# Fitting a helical minibinder to a lipocalin-like domain

A binding site built largely from β-strands poses a mixed chemical problem when acidic side chains lie among aliphatic and aromatic ones. A partner has to cover the nonpolar surface while accommodating carboxylates that are costly to take out of water. The lipocalin-like domain-containing protein from Pedobacter presented such a site to a 90-residue minibinder.

Target sequence: MKKALLILFVAVASLTACKKDPEDKLQGRWNLTKAYFVESTNGTKTSEHNETYEKGDLYVVFDGNKISVYEDGELDDNGTFTATGNSITIKSNNGEEETNQLRWNSKKEFVITSEGTDVIGNTTYVYKSEMTFNKD

Starting binder: MEGRKRTLEEILEQIEEVVEEAKGREGGGFALNVFLFNWRMKSLSRKLIEVLDPEEQERIKDVMYDAMAENPRAAAKFLEELRKIYEELQ

In silico complex, binder last:
């Protein structure tokens, strides 16, 4: 009984380990290749800007549950992370957490988005950023 | 003038909120958050230029460039200079 149950339990765990968890899909080095910014004023897009980046300009490394950010080849920041199929949560070294929307365009390309809002007088400005990362 | 001073006050309040939000993430922010901060600051700075006269613009251009090109820590100096201009408006 116990040996058979243990064997069955190991087989079930092995099958679930074959599924790619979102964190497993993120493992490795990813280069920032594109940043897209948009501003909307009272619901209408009024400004947008694209930036492109070369390999190595800025990259992130996911290693286990750790994330490290590199700029111009130098470590800029690090912390820990978790992810779902559509979000990533980063815990900074000071204990603060932030969750961003995560979108996969392919197995080798993901996009992280952020959004902010400012109100000046009777005008509402919504800012959106999309950061595209490609597998190294 | 009073419309200008009120508009400047409202812009300053938004910049303060952006800087305060960024301070809460100091020492561990994800690079994406820095990009959103920089975009919001660039947008607020453009709105600010529309309100300031040329002499006021010249006073702050260097600190504004630094704030637009740097992380949230640089923005505190920018905000300090803006407050001086606001206090001088009459």
């Amino acid at each position: 009984m116990k040996k058979a149950l243990l064997i069955l339990f190991v087989a079930v765990a092995s099958l679930t380990a074959c599924k790619k968890d979102p964190e497993d899909k993120l493992q490795g080095r990813w280069n920032l290749t594109k940043a897209y910014f948009v501003e909307s004023t009272n619901g209408t897009k009024t400004s947008e800007h694209n930036e492109t980046y070369e390999k190595g300009d800025l990259y992130v490394v996911f290693d286990g549950n750790k994330i490290s950010v590199y700029e111009d080849g130098e470590l800029d920041d690090n912390g820990t992370f978790t992810a779902t199929g559509n979000s990533i949560t980063i815990k900074s070294n000071n204990g603060e957490e932030e969750t961003n929307q995560l979108r996969w365009n392919s197995k080798k390309e993901f996009v992280i988005t952020s959004e902010g809002t400012d109100v000046i007088g009777n005008t509402t400005y919504v800012y959106k950023s999309e950061m595209t990362f490609n597998k190294d | 003038m009073e419309g200008r001073k009120r508009t400047l006050e409202e812009i300053l309040e938004q910049i303060e909120e952006v800087v305060e939000e960024a301070k809460g993430r100091e020492g561990g922010g994800f690079a994406l958050n820095v990009f959103l901060f920089n975009w919001r600051m660039k947008s607020l700075s453009r709105k600010l230029i529309e309100v300031l006269d040329p002499e006021e613009q010249e006073r702050i251009k260097d600190v504004m460039y630094d704030a637009m090109a740097e992380n949230p820590r640089a923005a505190a100096k920018f905000l300090e200079e803006l407050r001086k201009i606001y206090e001088e408006l009459q």

All structures and binding effects described here were computational predictions, with no experimental measurements behind them. Each design was made from, and compared with, the best one so far, called the reference. Residues belong to the binder unless labelled as the target's.

## The helices around target D118

Q14H was predicted to render the binder far more potent than the starting design, and it became the reference. In helix 1, the glutamine had rested against target D118 and I120 and hydrogen-bonded to the backbone of target V119. Histidine kept that bond, packed on target V119 and added a hydrogen bond to target D118. Its ring nitrogens plausibly suited a place where backbone and carboxylate both offered partners. Elsewhere, N33 gained a hydrogen bond to target S114.

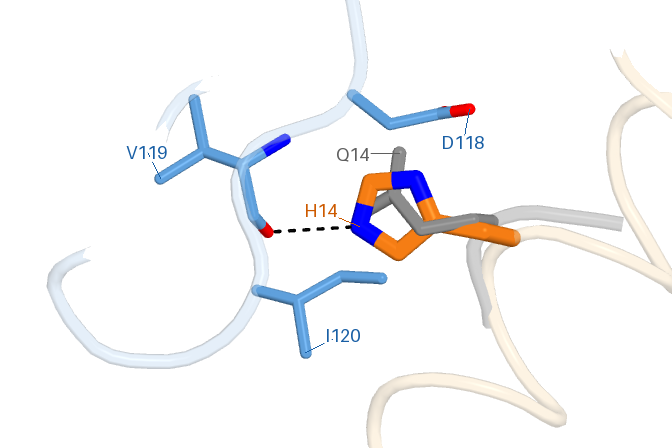
Q14H beside target D118, V119 and I120, with the old side chain gray, the new one orange and target residues blue. Only one of the repeated predictions is pictured each time, with dashes for its possible hydrogen bonds; some don't hold up in repeat predictions, and the text doesn't count them.

The modelled interaction of the R40H+R46H variant lost much of the reference's strength. No reliable pose emerged. These helix 2 arginines had formed salt bridges, R40 with target D118 and R46 with target E39. Histidine is shorter and mostly neutral, so it probably replaced them poorly, although the two effects could not be separated.

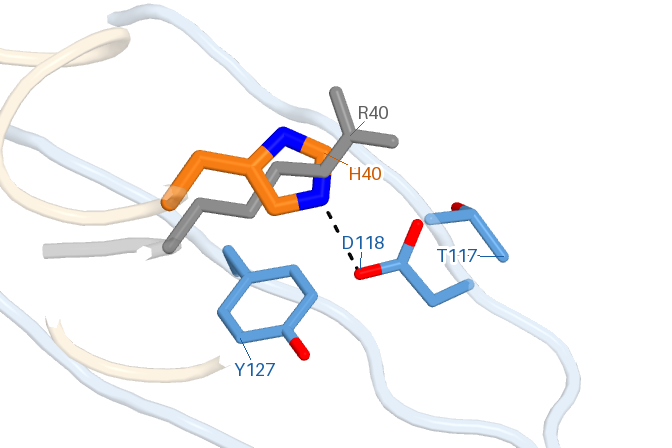
R40H with target T117, D118 and Y127.

Relative to the reference, H14F+R40Q+V51T weakened the predicted association. Phenylalanine, a ring without hydrogen-bonding groups, kept none of the contacts of H14. Q40 still lay against target Y127 but lacked the salt bridge to target D118, while position 51 made no lasting contact in either form. The loss of polar partners for that aspartate was a reasonable explanation.

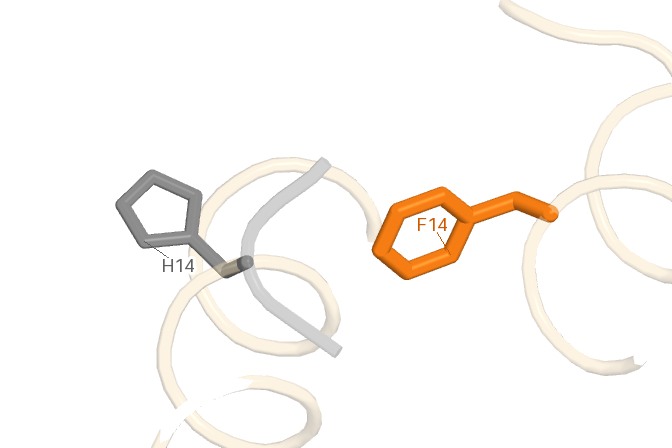
H14F, with no target residue close enough to be drawn.

There was reason to expect that R25I+L44R made binding much weaker. The complex could not be modelled with confidence. Isoleucine removed a helix 1 salt bridge to target E98, and arginine put a long, charged chain where L44 had only grazed target D118, I120 and Y127. Either could have been responsible.

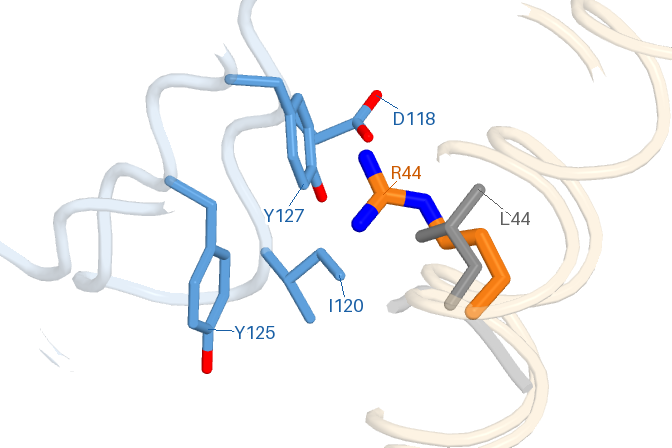
L44R laid onto the reference pose, with target D118, I120, Y125 and Y127.

E10M+G28E+R40L likely gave a far poorer binder than the reference. It too lacked a dependable pose. E10 had hydrogen-bonded to the backbone of target G121, which a methionine side chain could hardly do, and leucine could not preserve the salt bridge of R40. G28E also introduced a carboxylate into the binder's loop near target D77, a possible source of repulsion.

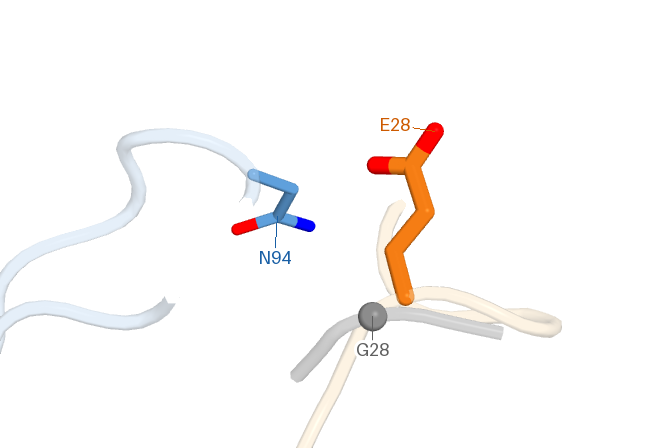
G28E laid onto the reference pose, with target N94.

## The loop and helix 2 on the nonpolar surface

With W39F, the binder was predicted to hold the target more firmly, and this design became the reference. The helix 2 tryptophan had spread over target F37, V38, E39, S47, E48, H49 and Y127, with a hydrogen bond to the backbone of target V38. Phenylalanine gave up that bond and the contacts with target S47 and E48 but kept the rest. The smaller ring may have fitted more comfortably, which would make fit more important here than area covered.

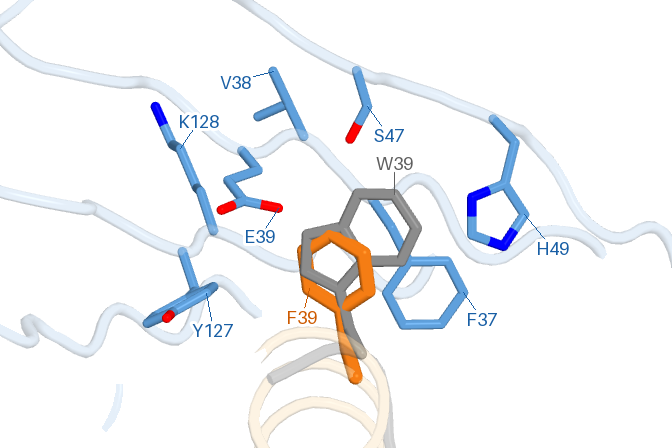
W39F among target F37, V38, E39, S47, H49 and Y127.

G29V left the binder about as potent as the reference in the prediction, and was not retained. The loop glycine had merely brushed target D77 and I90, and valine found no consistent contact, so its added nonpolar surface apparently went unused.

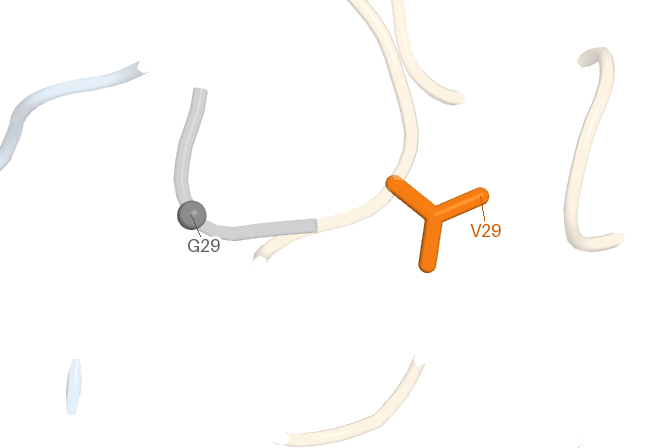
G29V, with no target residue close enough to be drawn.

The computed interaction of the A31S+F35P+S43M variant gained strength over the reference, and all three mutations were kept. S31 exchanged alanine's packing on target V69 for a hydrogen bond to target E98. P35 retained contact with target F37 and M131 but no longer reached target L32, Y53 or L58. M43 traded serine's hydrogen bond to target E39 for packing against it, and stayed on target Y127.

The pose also shifted, bringing F30 onto target I67 and V69, and K47 onto target I120. Proline is often well tolerated in the first turn of a helix, and its smaller size may have allowed this reseating, but no mutation could be credited alone.

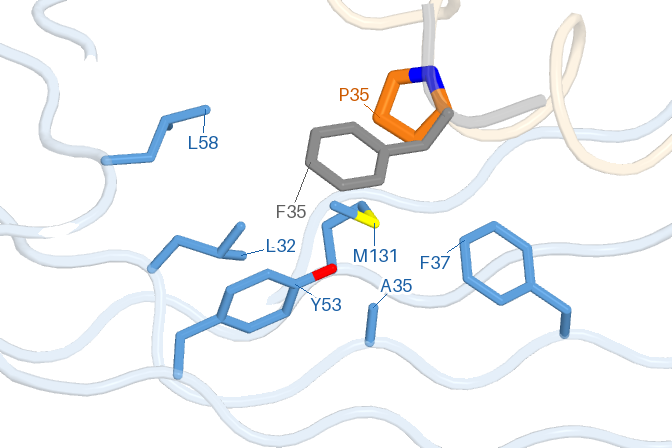
F35P with target L32, F37, Y53, L58 and M131.

Relative to the reference, F39H+K47Q greatly weakened the modelled association. No convincing pose remained. Histidine put a polar ring where F39 had packed against target F37, V38 and Y127. Glutamine removed the charge with which K47 had paired with target E39, so both nonpolar packing and charge pairing may have suffered.

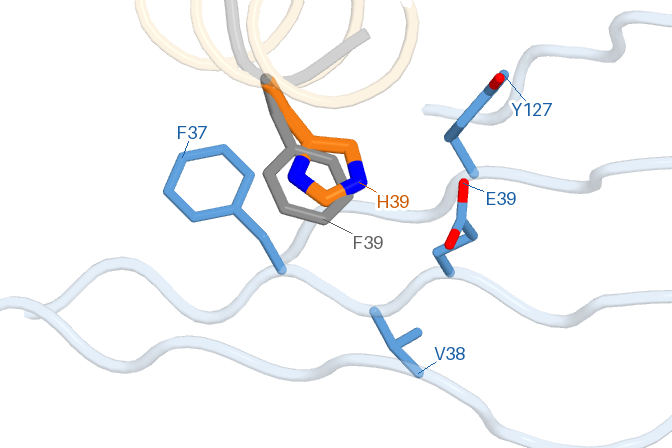
F39H laid onto the reference pose, with target F37, V38, E39 and Y127.

## The acidic patches and the strands beneath helix 2

G24R+I49L was expected to make binding stronger, and it became the reference. In helix 1, G24 had scarcely reached target N94, whereas arginine lay along target E96 and formed salt bridges with target E96 and E98. Position 49 had no persistent target contact before or after. The new charge pairing was the more obvious explanation, though it was not tested separately.

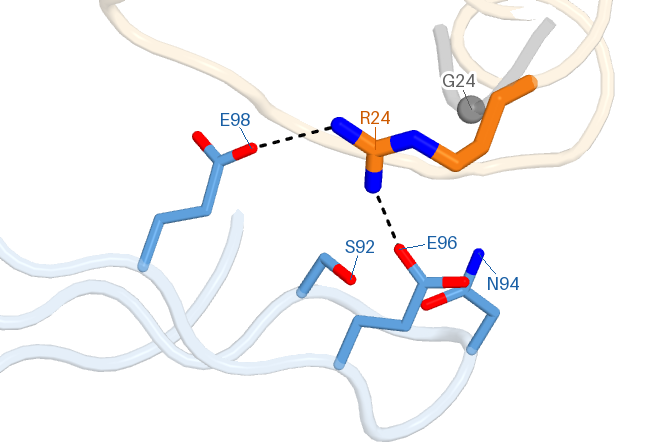
G24R with target S92, N94, E96 and E98.

R25E+S31D+K42Y was likely a poorer binder than the reference. R25, by then paired with target D76, lost that salt bridge on becoming glutamate. D31 replaced a hydrogen bond to target E98 with a close approach of like charges, and Y42 lost the lysine's marginal contact with target E51. Each mutation made the binder more negative near a target carboxylate, which suggested an electrostatic penalty.

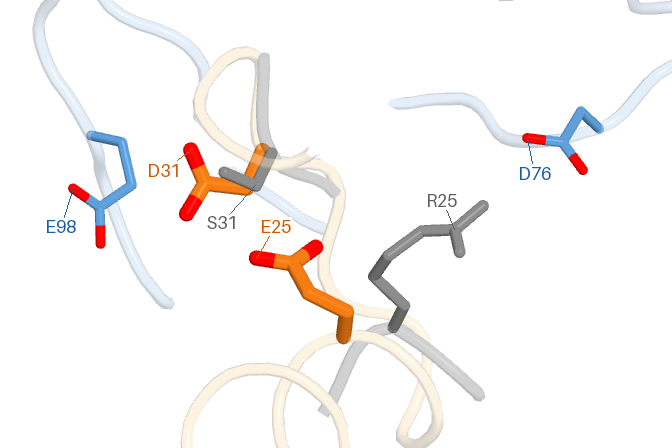
R25E and S31D with target D76 and E98.

With R40K alone, the modelled binder held the target less firmly. Lysine preserved both the salt bridge to target D118 and the packing on target Y127, although it no longer packed on the aspartate, and R25 lost its bridge to target D76. Positive charge was therefore seemingly not enough. Arginine's flat guanidinium group, with its wider spread of hydrogen-bond donors, may have suited this position better.

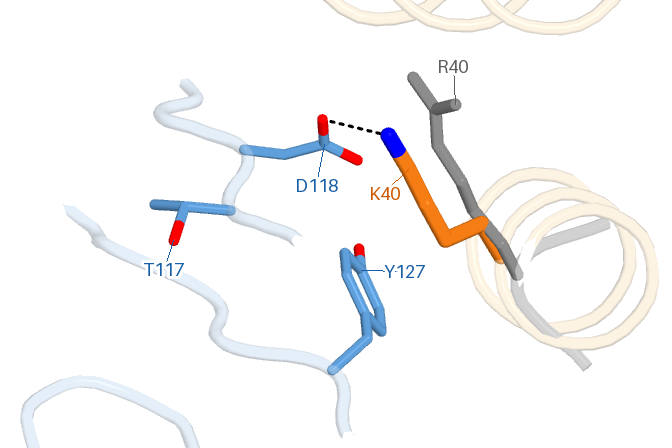
R40K with target T117, D118 and Y127.

L36E was predicted to render the binder far less potent. The helix 2 leucine had been nestled against target S114, E115, Y127, K128 and S129, whereas glutamate made only a hydrogen bond to target S114. That bond probably could not repay the lost packing and the cost of partly burying a charge. A surface lined with polar residues could thus still favor a nonpolar partner.

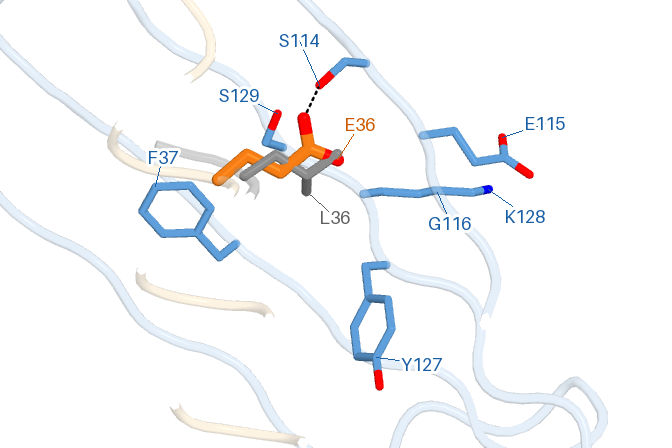
L36E with target F37, S114, E115, Y127, K128 and S129.

The computed interaction of the L32Q+L36D+F39L variant fell far below the reference in strength. Its placement on the target was unresolved. Glutamine made polar a loop position that had packed on target I90 and I112, and leucine removed the aromatic ring at 39. Aspartate at 36 repeated the chemistry of L36E and might have been enough by itself.

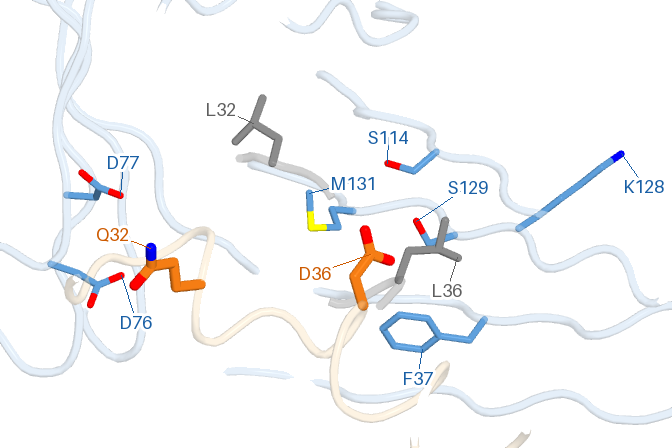
L32Q and L36D laid onto the reference pose, with target F37, D76, D77, S114, K128, S129 and M131.

## Helix 2 and its surroundings

Relative to the reference, F37Y+A76E strengthened the predicted association, and both mutations were carried forward. Neither position, in helices 2 and 4 respectively, made sustained contact with the target before or after. L32 gained packing on target N100, while R40 stopped packing on target D118 but kept its salt bridge. The contacts did not explain the gain.

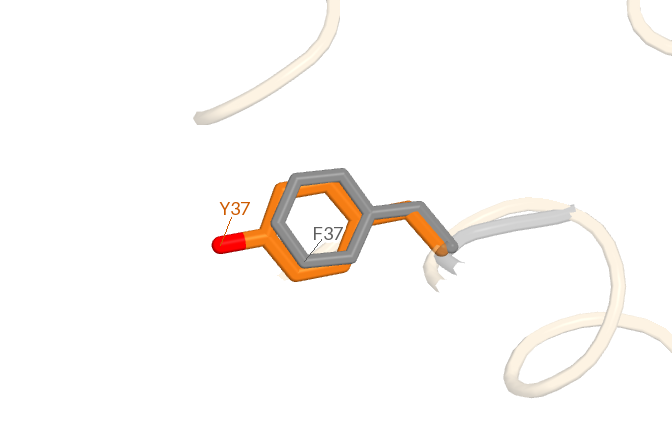
F37Y, with no target residue close enough to be drawn.

There was reason to expect much weaker binding from G27R+R40V+L44Y. No trustworthy pose was obtained. Valine could not supply the salt bridge of R40. The other mutations added bulk where G27 had only skimmed target N94, and L44 the surface around target I120, so crowding may also have contributed.

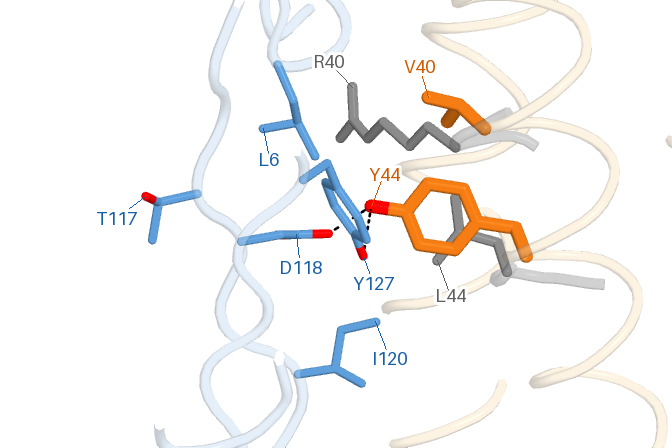
L44Y and R40V with target T117, D118, I120 and Y127.

R24N+R40W likely produced a far poorer binder than the reference. Again the pose was uncertain. The mutations removed the cations paired with target E96 and D118, and neither a short amide nor a bulky indole could restore those salt bridges.

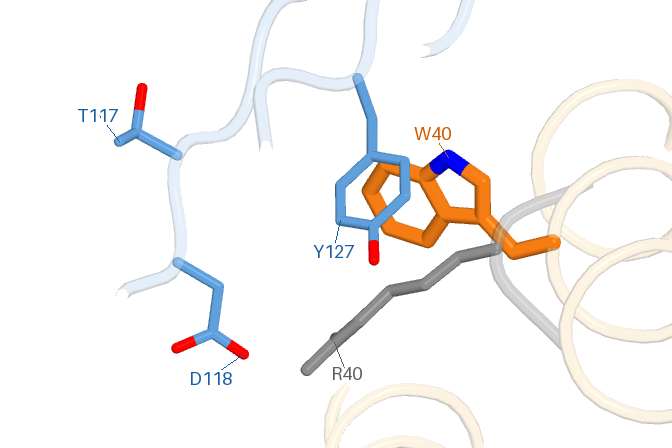
R40W with target T117, D118 and Y127.

## What the site favored

The best design carried Q14H, G24R, A31S, F35P, F37Y, W39F, S43M, I49L and A76E. It was predicted to bind far better than the starting design, with a confidently modelled interface.

Final binder: MEGRKRTLEEILEHIEEVVEEAKRREGGGFSLNVPLYNFRMKMLSRKLLEVLDPEEQERIKDVMYDAMAENPRAAEKFLEELRKIYEELQ

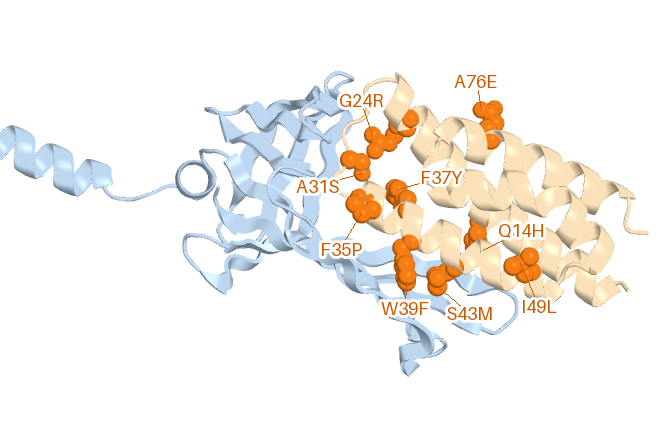
The final complex, with the target pale blue, the binder pale orange and the side chains that differ from the start as orange spheres.

The predictions favored a nonpolar center. F30 and L32 packed around target I90, P35 and M43 flanked the helix 2 contacts, leucine suited position 36, and phenylalanine outperformed tryptophan at 39. Around this center they favored donors and cations: H14 and R40 at target D118, R24 at target E96, R25 at target D76 and D77, S31 and N33 at target E98, and K47 at target E39.

The clearest evidence, from single mutations, supported histidine at 14, leucine at 36, phenylalanine at 39 and arginine at 40. The predictions argued against an acid at 36 and against every replacement tried for R40, even lysine. Less certainly, because the mutations came in groups, they disfavored acids facing the target's carboxylates, polar residues at 32 or 39, and large side chains at 44.